A tryptophan in a loop, flanked by helix and strand residues, was the landmark of this site on the bacterial transcription-repair coupling factor. The binder was an antibody Fv, with residues numbered sequentially along each chain. All structures came from a model, and effects on binding were predicted by scoring those interfaces, not measured.

Target sequence: MFVHHVFFWLSNAGSAEDRAQLLEGLNSLKEIEEIRQLHIGVPADTNRPVIDSSYEFSLLMLFESKEAHDAYQVHPVHQEFVQKCSSLWSKVVIYDAVEA

Starting antibody: VH: EVQLVESGGGLVQPGGSLRLSCAASGFKFEWSPMNWVRQAPGKGLEWVGEISNILSGGTTHYAESVKGRFTISRDDSKNSLYLQMNSLKTEDTAVYYCARILAFEAFSKNSNANKDPWGQGTTVTVSS VL: DIVMTQTPLSLSVTPGQPASISCKSSQSLVDSYGYTYLNWVLQKPGQSPQRLIYEASKRSSGVPDRFSGSGSGTDFTLKISRVEAEDVGVYYCMQLRYGTTFGQGTKLEIK

Backbone model:
């Protein structure tokens, strides 16, 4: 199991339009068959110093393998997502993980 | 202002090597796919190759006419695109452009997000 | 390699008259997700290319509505409903599905 976890920050924090467009783009990724499981989230209502709640969206994806993840990266739907949405974010942080 | 500026062109003998550079400004270079395109004297446009953005793995693809001889790379910290040309042939003589080429229009209303900028080009002459 | 074929290679048009350029691809430019990977660009004299049409039929921002694109699969057309003097240059179709390939170009001149 390969975990690909991406966090997005908006360029225009507080823009409802930009937020809605980025969410539309994130939802478009659900068409990609290589993704075993996909979750789109927002910061939970938790408030400890160790918790980073500054992001706008969390995108969590599970793949059967690194090969499936690599196919996702070059997938036409993913390329469209990046082209349509990348001007909406100021920062992206990625955590990739495999079983310990 | 969105801008691409090529450099590194010149006169080189067949079999030689040359490295082209492209400096980008005014757009989010790290999230953009980048391309090299060439135009031989009096001829049409010919795609040379591309390099994807970091979210798409930074992968490269090349035209068959240059595969194995040319290498595209990028340095996102310097907003720079490169073309390493080895084993040059006379048919490689052209003006070389760097370009952002997008298949889709961005959601953002920022006019810079939807521009497909091309540089002014740098001339490579391969001649004995 | 994918082949992109434009016809005609040259046009001479009276101002105010329509123009039509055909572009044919050796392979389908529509993927299994329904995206059409066909752009039209114009290279005006002494300038770098500029995108006119993306996804076969969508006008780029700032492109006049006298330009229209149509077609699907392997056959595509760029139409200019009323040619103006500023439209002179070389028009290229380009495919983006299998790397990138330009057509040969169509030179448009004012008669």

At the start, heavy-chain W31 and L55 lay against the target's tryptophan, W89, while CDR-H3 met the helix carrying target Q83 and K84. Two light-chain tyrosines reached target H75, V77 and E80. Each round mutated the best design so far, called the template.

## Round 1: Position 106

Heavy-chain A106->Y enlarged a CDR-H3 alanine that rested against target K84. The variant scored far below the template and was dropped. It could not be placed reliably on the target, so its contacts were unknown. A plausible reason was that the loop ran too close to the helix to fit a ring where a methyl group had been.

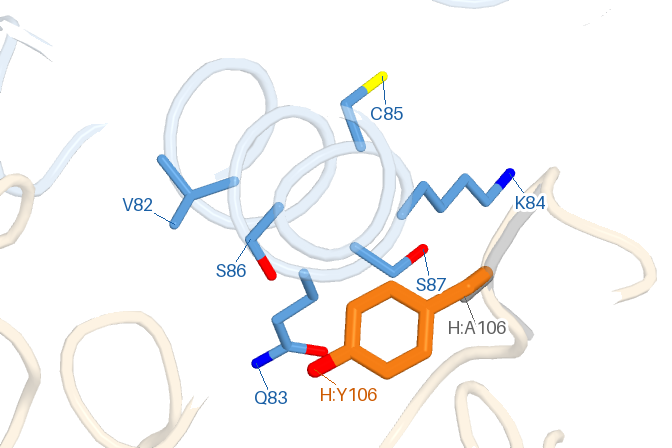
Heavy-chain A106->Y beside target V82 through S87, with the old side chain gray, the new one orange and target residues blue. The close-ups each come from a single predicted structure, whose polar contacts are dashed; only those that persist from model to model count as bonds in the text.

## Round 2: Three loops

Heavy-chain L55->D replaced a CDR-H2 leucine nestled against target V82 and W89. Heavy-chain F104->L removed a ring lying across target E80, Q83 and K84, and light-chain D31->N altered a residue that grazed target P76.

Together they scored far below the template, with no dependable arrangement of the complex. Putting a charge against hydrophobic side chains was probably costly, although the three effects could not be separated.

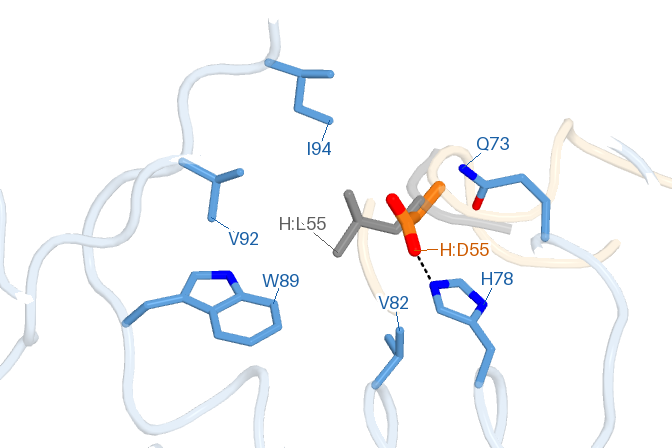
Heavy-chain L55->D among target Q73, H78, V82, W89, V92 and I94.

## Round 3: A stretch of CDR-H3

Heavy-chain E105->K, A106->V and F107->P changed consecutive residues. E105 had brushed target K84, and A106 had leaned on it. F107 had contacted target Q21, E24, K84, C85 and L88, and shared a backbone-to-backbone hydrogen bond with K84.

This variant scored far below the template and was discarded. Its placement was uncertain. Proline lacks both an aromatic ring and a backbone NH, so it may have disrupted packing and hydrogen bonding, but the charge reversal or the branched valine could also have hurt.

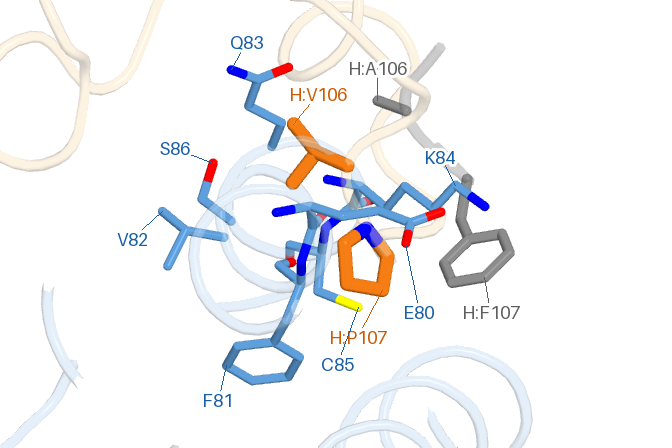
Heavy-chain F107->P and A106->V, overlaid on the template's pose beside target E80 through S86.

## Round 4: Two CDR-H1 residues

Heavy-chain K28->Q was paired with W31->F. The lysine had hydrogen-bonded to target S11 and the backbone of S87 and W89, while the tryptophan had pressed against target S86, W89 and V92.

The pair scored above the template and was carried forward. Q28 lost S11 but bonded to the backbone of target S86, S87 and W89, and F31 kept the same partners with a smaller ring. An amide, which both donates and accepts hydrogen bonds, may have suited this exposed backbone, though neither mutation was tested alone.

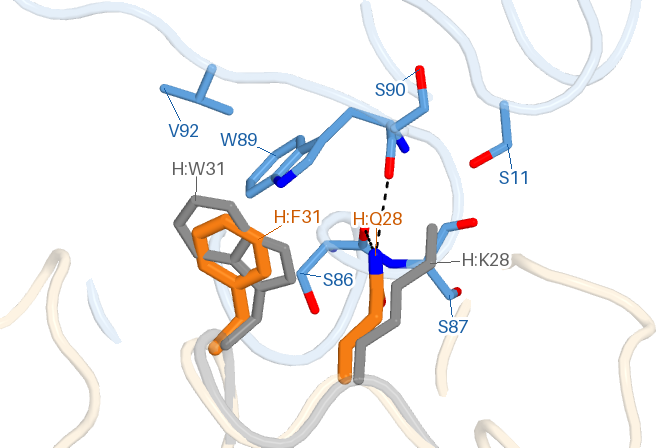
Heavy-chain K28->Q and W31->F near target S11, S86, S87, W89 and V92.

## Round 5: Position 107

Heavy-chain F107->Y added a hydroxyl to the ring seated among target Q21, E24, K84, C85 and L88. It scored about level with the template, which stayed unchanged. Tyrosine preserved the backbone bond to K84 and all the packing except that with E24. The ring apparently did much the same job, while the hydroxyl found no partner.

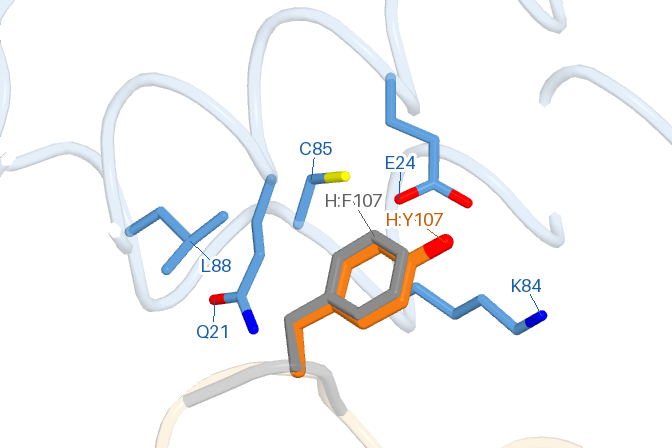
Heavy-chain F107->Y among target Q21, E24, K84, C85 and L88.

## Round 6: Position 107 with CDR-L1

Heavy-chain F107->Y returned, at the same seat between target Q21 and L88, alongside light-chain Y33->S and Y35->F. Y33 had hydrogen-bonded to target H75 and lain against H75 and V77. Y35 had both touched and hydrogen-bonded to target E80.

Scoring above the template, this combination took its place. Heavy-chain Y107 now hydrogen-bonded to target E24, while neither new light-chain residue kept a steady contact. Because the tyrosine alone had made little difference, the light-chain mutations probably mattered, perhaps by letting the heavy chain settle differently.

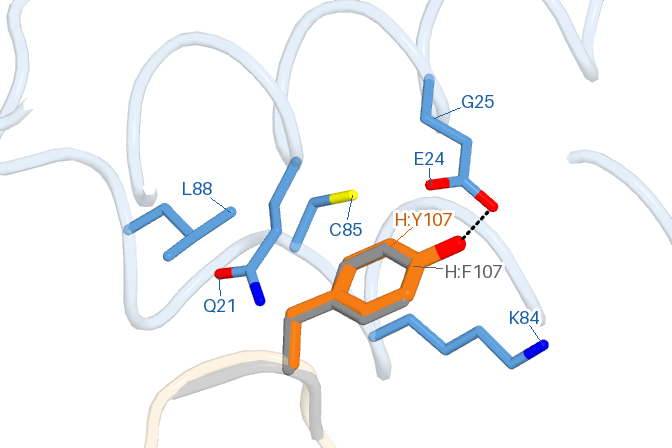
Heavy-chain F107->Y with target Q21, E24, G25, K84, C85 and L88.

## Round 7: Position 53

Heavy-chain N53->D put a negative charge on a CDR-H2 residue that only skimmed target V82. The mutation scored above the template and was kept. D53 made the same marginal contact, so the contacts did not explain the gain. An effect on loop shape or electrostatics was possible.

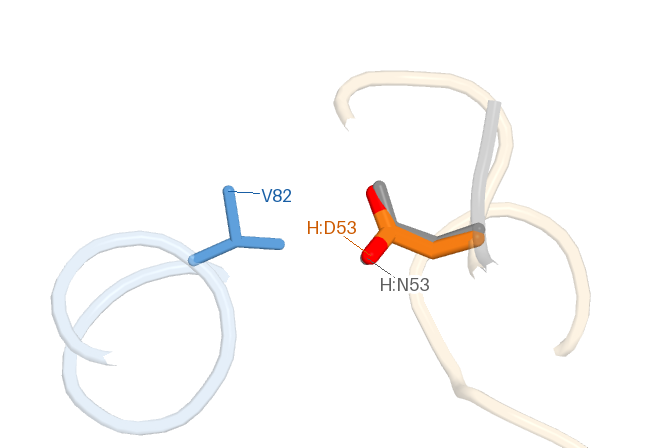
Heavy-chain N53->D near target V82.

## Round 8: A ring at position 55

Heavy-chain L55->W introduced a bulky indole where leucine had met target V82 and W89. The result scored far below the template, and leucine stayed.

W55 retained both partners and also reached target V6, F8, V92 and I94, while heavy-chain F31 picked up V82. Wider contact thus did not mean better predicted binding. The rigid ring may have crowded this hydrophobic patch or strained its own loop.

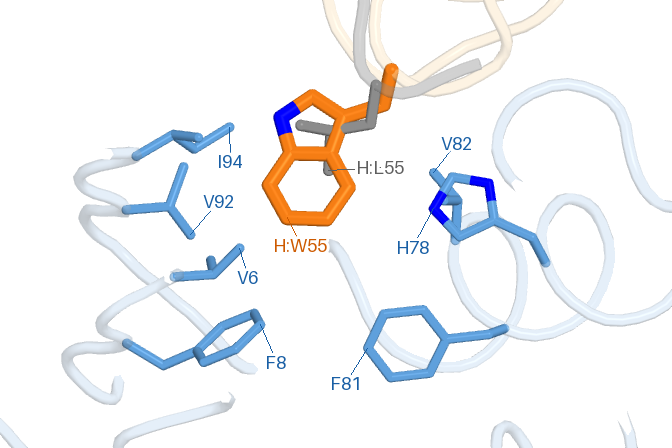
Heavy-chain L55->W among target V6, F8, H78, F81, V82, V92 and I94.

## Round 9: Positions 31 and 107

Heavy-chain F31->V shrank a residue that by then rested on target S86 and W89. Heavy-chain Y107->W enlarged the ring that bonded to target E24 and contacted Q21, K84, C85 and L88.

The double mutant scored far below the template. V31 kept S86 but lost W89. W107 gained packing with E24 and G25 but gave up L88 and the E24 hydrogen bond. Either loss of fit could have accounted for the fall.

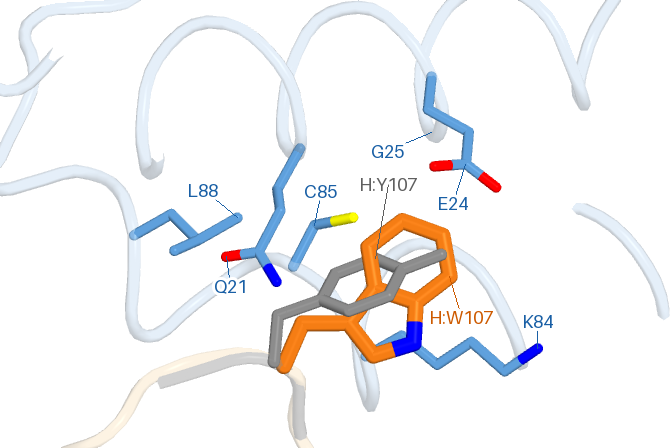
Heavy-chain Y107->W beside target Q21, E24, G25, K84, C85 and L88.

## Round 10: Positions 28 and 107

Heavy-chain Q28->N shortened the amide bonded to the backbone of target S86, S87 and W89, while Y107->K replaced the heavy-chain tyrosine bonded to target E24.

These mutations scored below the template and were set aside. K107 kept the tyrosine's packing partners and formed a salt bridge with E24, but N28 made only glancing contact. The shorter amide probably could not reach the backbone, and lysine may also have filled the space less well than a ring.

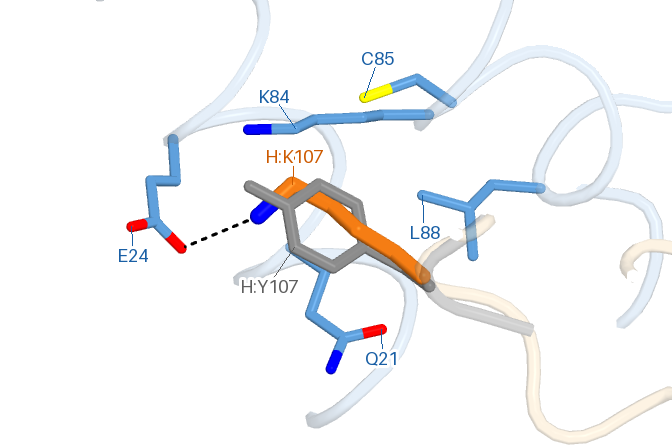
Heavy-chain Y107->K among target Q21, E24, K84, C85 and L88.

## Round 11: Positions 31 and 106

Heavy-chain F31->N removed the ring against target S86 and W89, and heavy-chain A106->Y enlarged an alanine now in light contact with target Q83, K84 and S87.

The design scored far below the template and yielded no trustworthy complex. Tyrosine at 106 had done likewise alone in round 1, so it may have been sufficient here, leaving the asparagine's effect unknown.

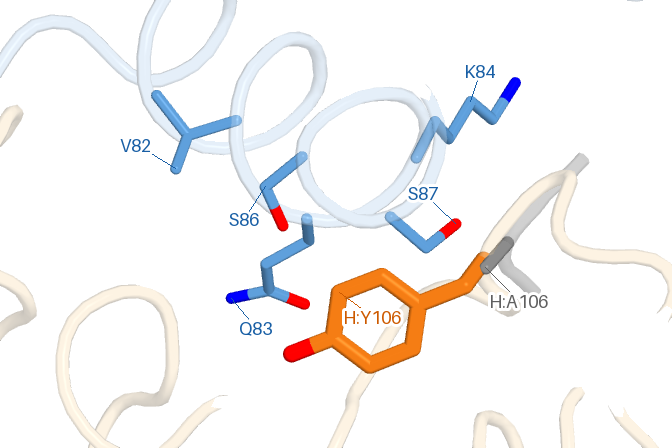
Heavy-chain A106->Y beside target V82, Q83, K84, S86 and S87.

## Round 12: Methionine at position 55

Heavy-chain L55->M exchanged the leucine against target V82 and W89 for an unbranched side chain. It scored roughly even with the template and was not adopted. Methionine held both contacts and added target V92. Being flexible, nonpolar and close to leucine in volume, it presumably fitted where tryptophan had not.

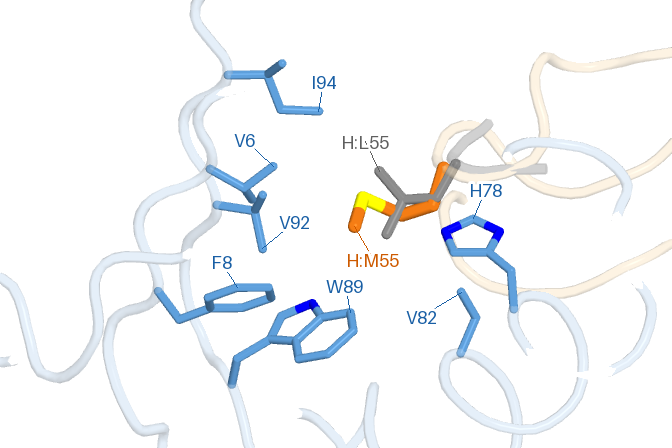
Heavy-chain L55->M among target V6, F8, H78, V82, W89, V92 and I94.

## Round 13: Positions 56, 104 and 108

Heavy-chain S56->N, F104->Y and S108->Y each added bulk. S56 had lain just within reach of target Q73, V74, H78, Q79 and V82. F104 had covered target E80, Q83 and K84, and S108 had sat against target S87.

The trio scored far below the template, and its position on the target was unresolved. Crowding at either serine site was plausible, but no single mutation could be blamed.

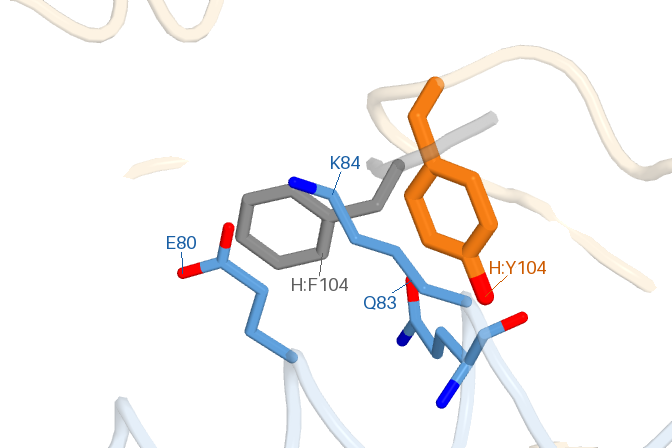
Heavy-chain F104->Y, overlaid on the template's pose beside target E80, Q83 and K84.

## Round 14: Threonine at position 31

Heavy-chain F31->T substituted a small polar residue for the ring on target S86 and W89. It scored below the template, so phenylalanine remained.

T31 hydrogen-bonded to both residues and still touched W89. Heavy-chain L55 gained target Q73 and I94, and heavy-chain F104 traded target K84 for Q79. Meanwhile, heavy-chain Q28 lost its bonds to the backbone of target S86 and S87. The new bonds apparently did not repay the loss of the ring and the disturbance nearby.

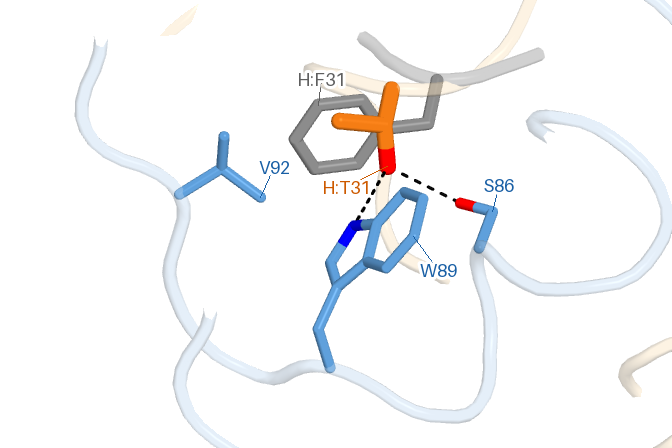
Heavy-chain F31->T beside target S86, W89 and V92.

## Round 15: Positions 55 and 104

Heavy-chain L55->T and F104->W changed the leucine against target V82 and W89 and the phenylalanine across target E80, Q83 and K84.

This pairing scored below the template. W104 kept the old contacts, including a backbone hydrogen bond to Q83, and added target Q79. T55 bonded through its backbone to target Q73 but lost its hydrophobic packing. That loss seemed the likelier cause, although it was not isolated.

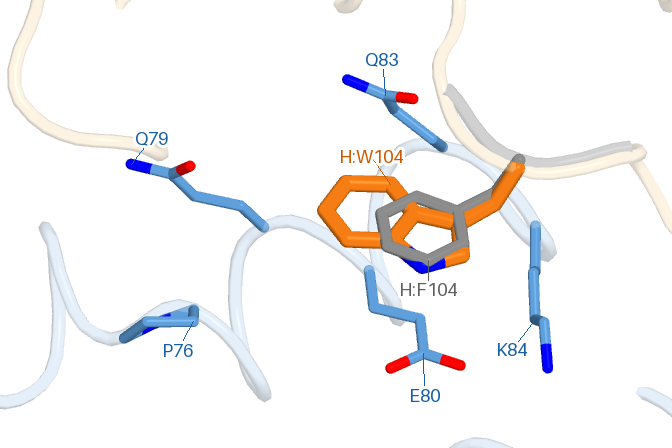
Heavy-chain F104->W near target P76, Q79, E80, Q83 and K84.

## The resulting design

The best design was the template from round 7, which scored far above the start and had a confidently predicted interface. It carried heavy-chain K28->Q, W31->F, N53->D and F107->Y, with light-chain Y33->S and Y35->F.

Final antibody: VH: EVQLVESGGGLVQPGGSLRLSCAASGFQFEFSPMNWVRQAPGKGLEWVGEISDILSGGTTHYAESVKGRFTISRDDSKNSLYLQMNSLKTEDTAVYYCARILAFEAYSKNSNANKDPWGQGTTVTVSS VL: DIVMTQTPLSLSVTPGQPASISCKSSQSLVDSSGFTYLNWVLQKPGQSPQRLIYEASKRSSGVPDRFSGSGSGTDFTLKISRVEAEDVGVYYCMQLRYGTTFGQGTKLEIK

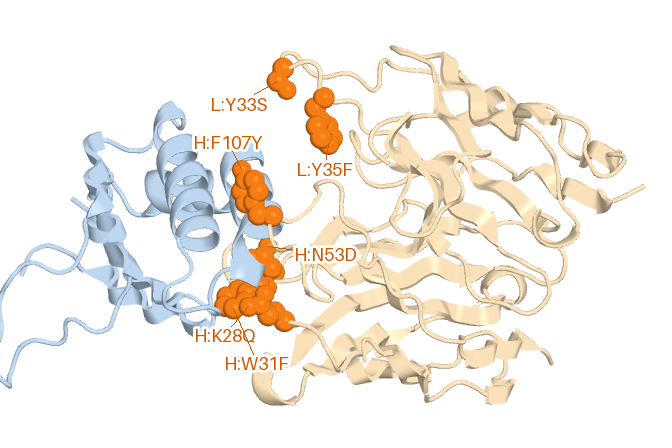
The final complex, with the target pale blue, the binder pale orange and side chains that differ from the start as orange spheres.

The predictions favored an interface carried by the heavy chain. Around target W89, they preferred a glutamine at 28 long enough to reach the backbone, phenylalanine at 31, and a medium-sized hydrophobic residue, leucine or methionine, at 55. Aspartate at 53 helped for reasons that remained unclear.

In the favored CDR-H3, L102, the A103 backbone and F104 held target Q83, and position 106 stayed small. Y107 lay among target Q21, K84, C85 and L88 and bonded to E24. Heavy-chain S108 met target S87, and K109 formed a salt bridge with target E17. The light-chain tyrosine contacts were dispensable in this setting.

The clearest things to avoid were tyrosine at heavy-chain 106, tryptophan at 55 and threonine at 31. Polar residues at 55, a shorter amide at 28, replacements for F104, and proline, tryptophan or lysine at 107 also scored below the template, but only in combinations. Overall, the predictions favored side chains sized to their sites over those that simply touched more of the target.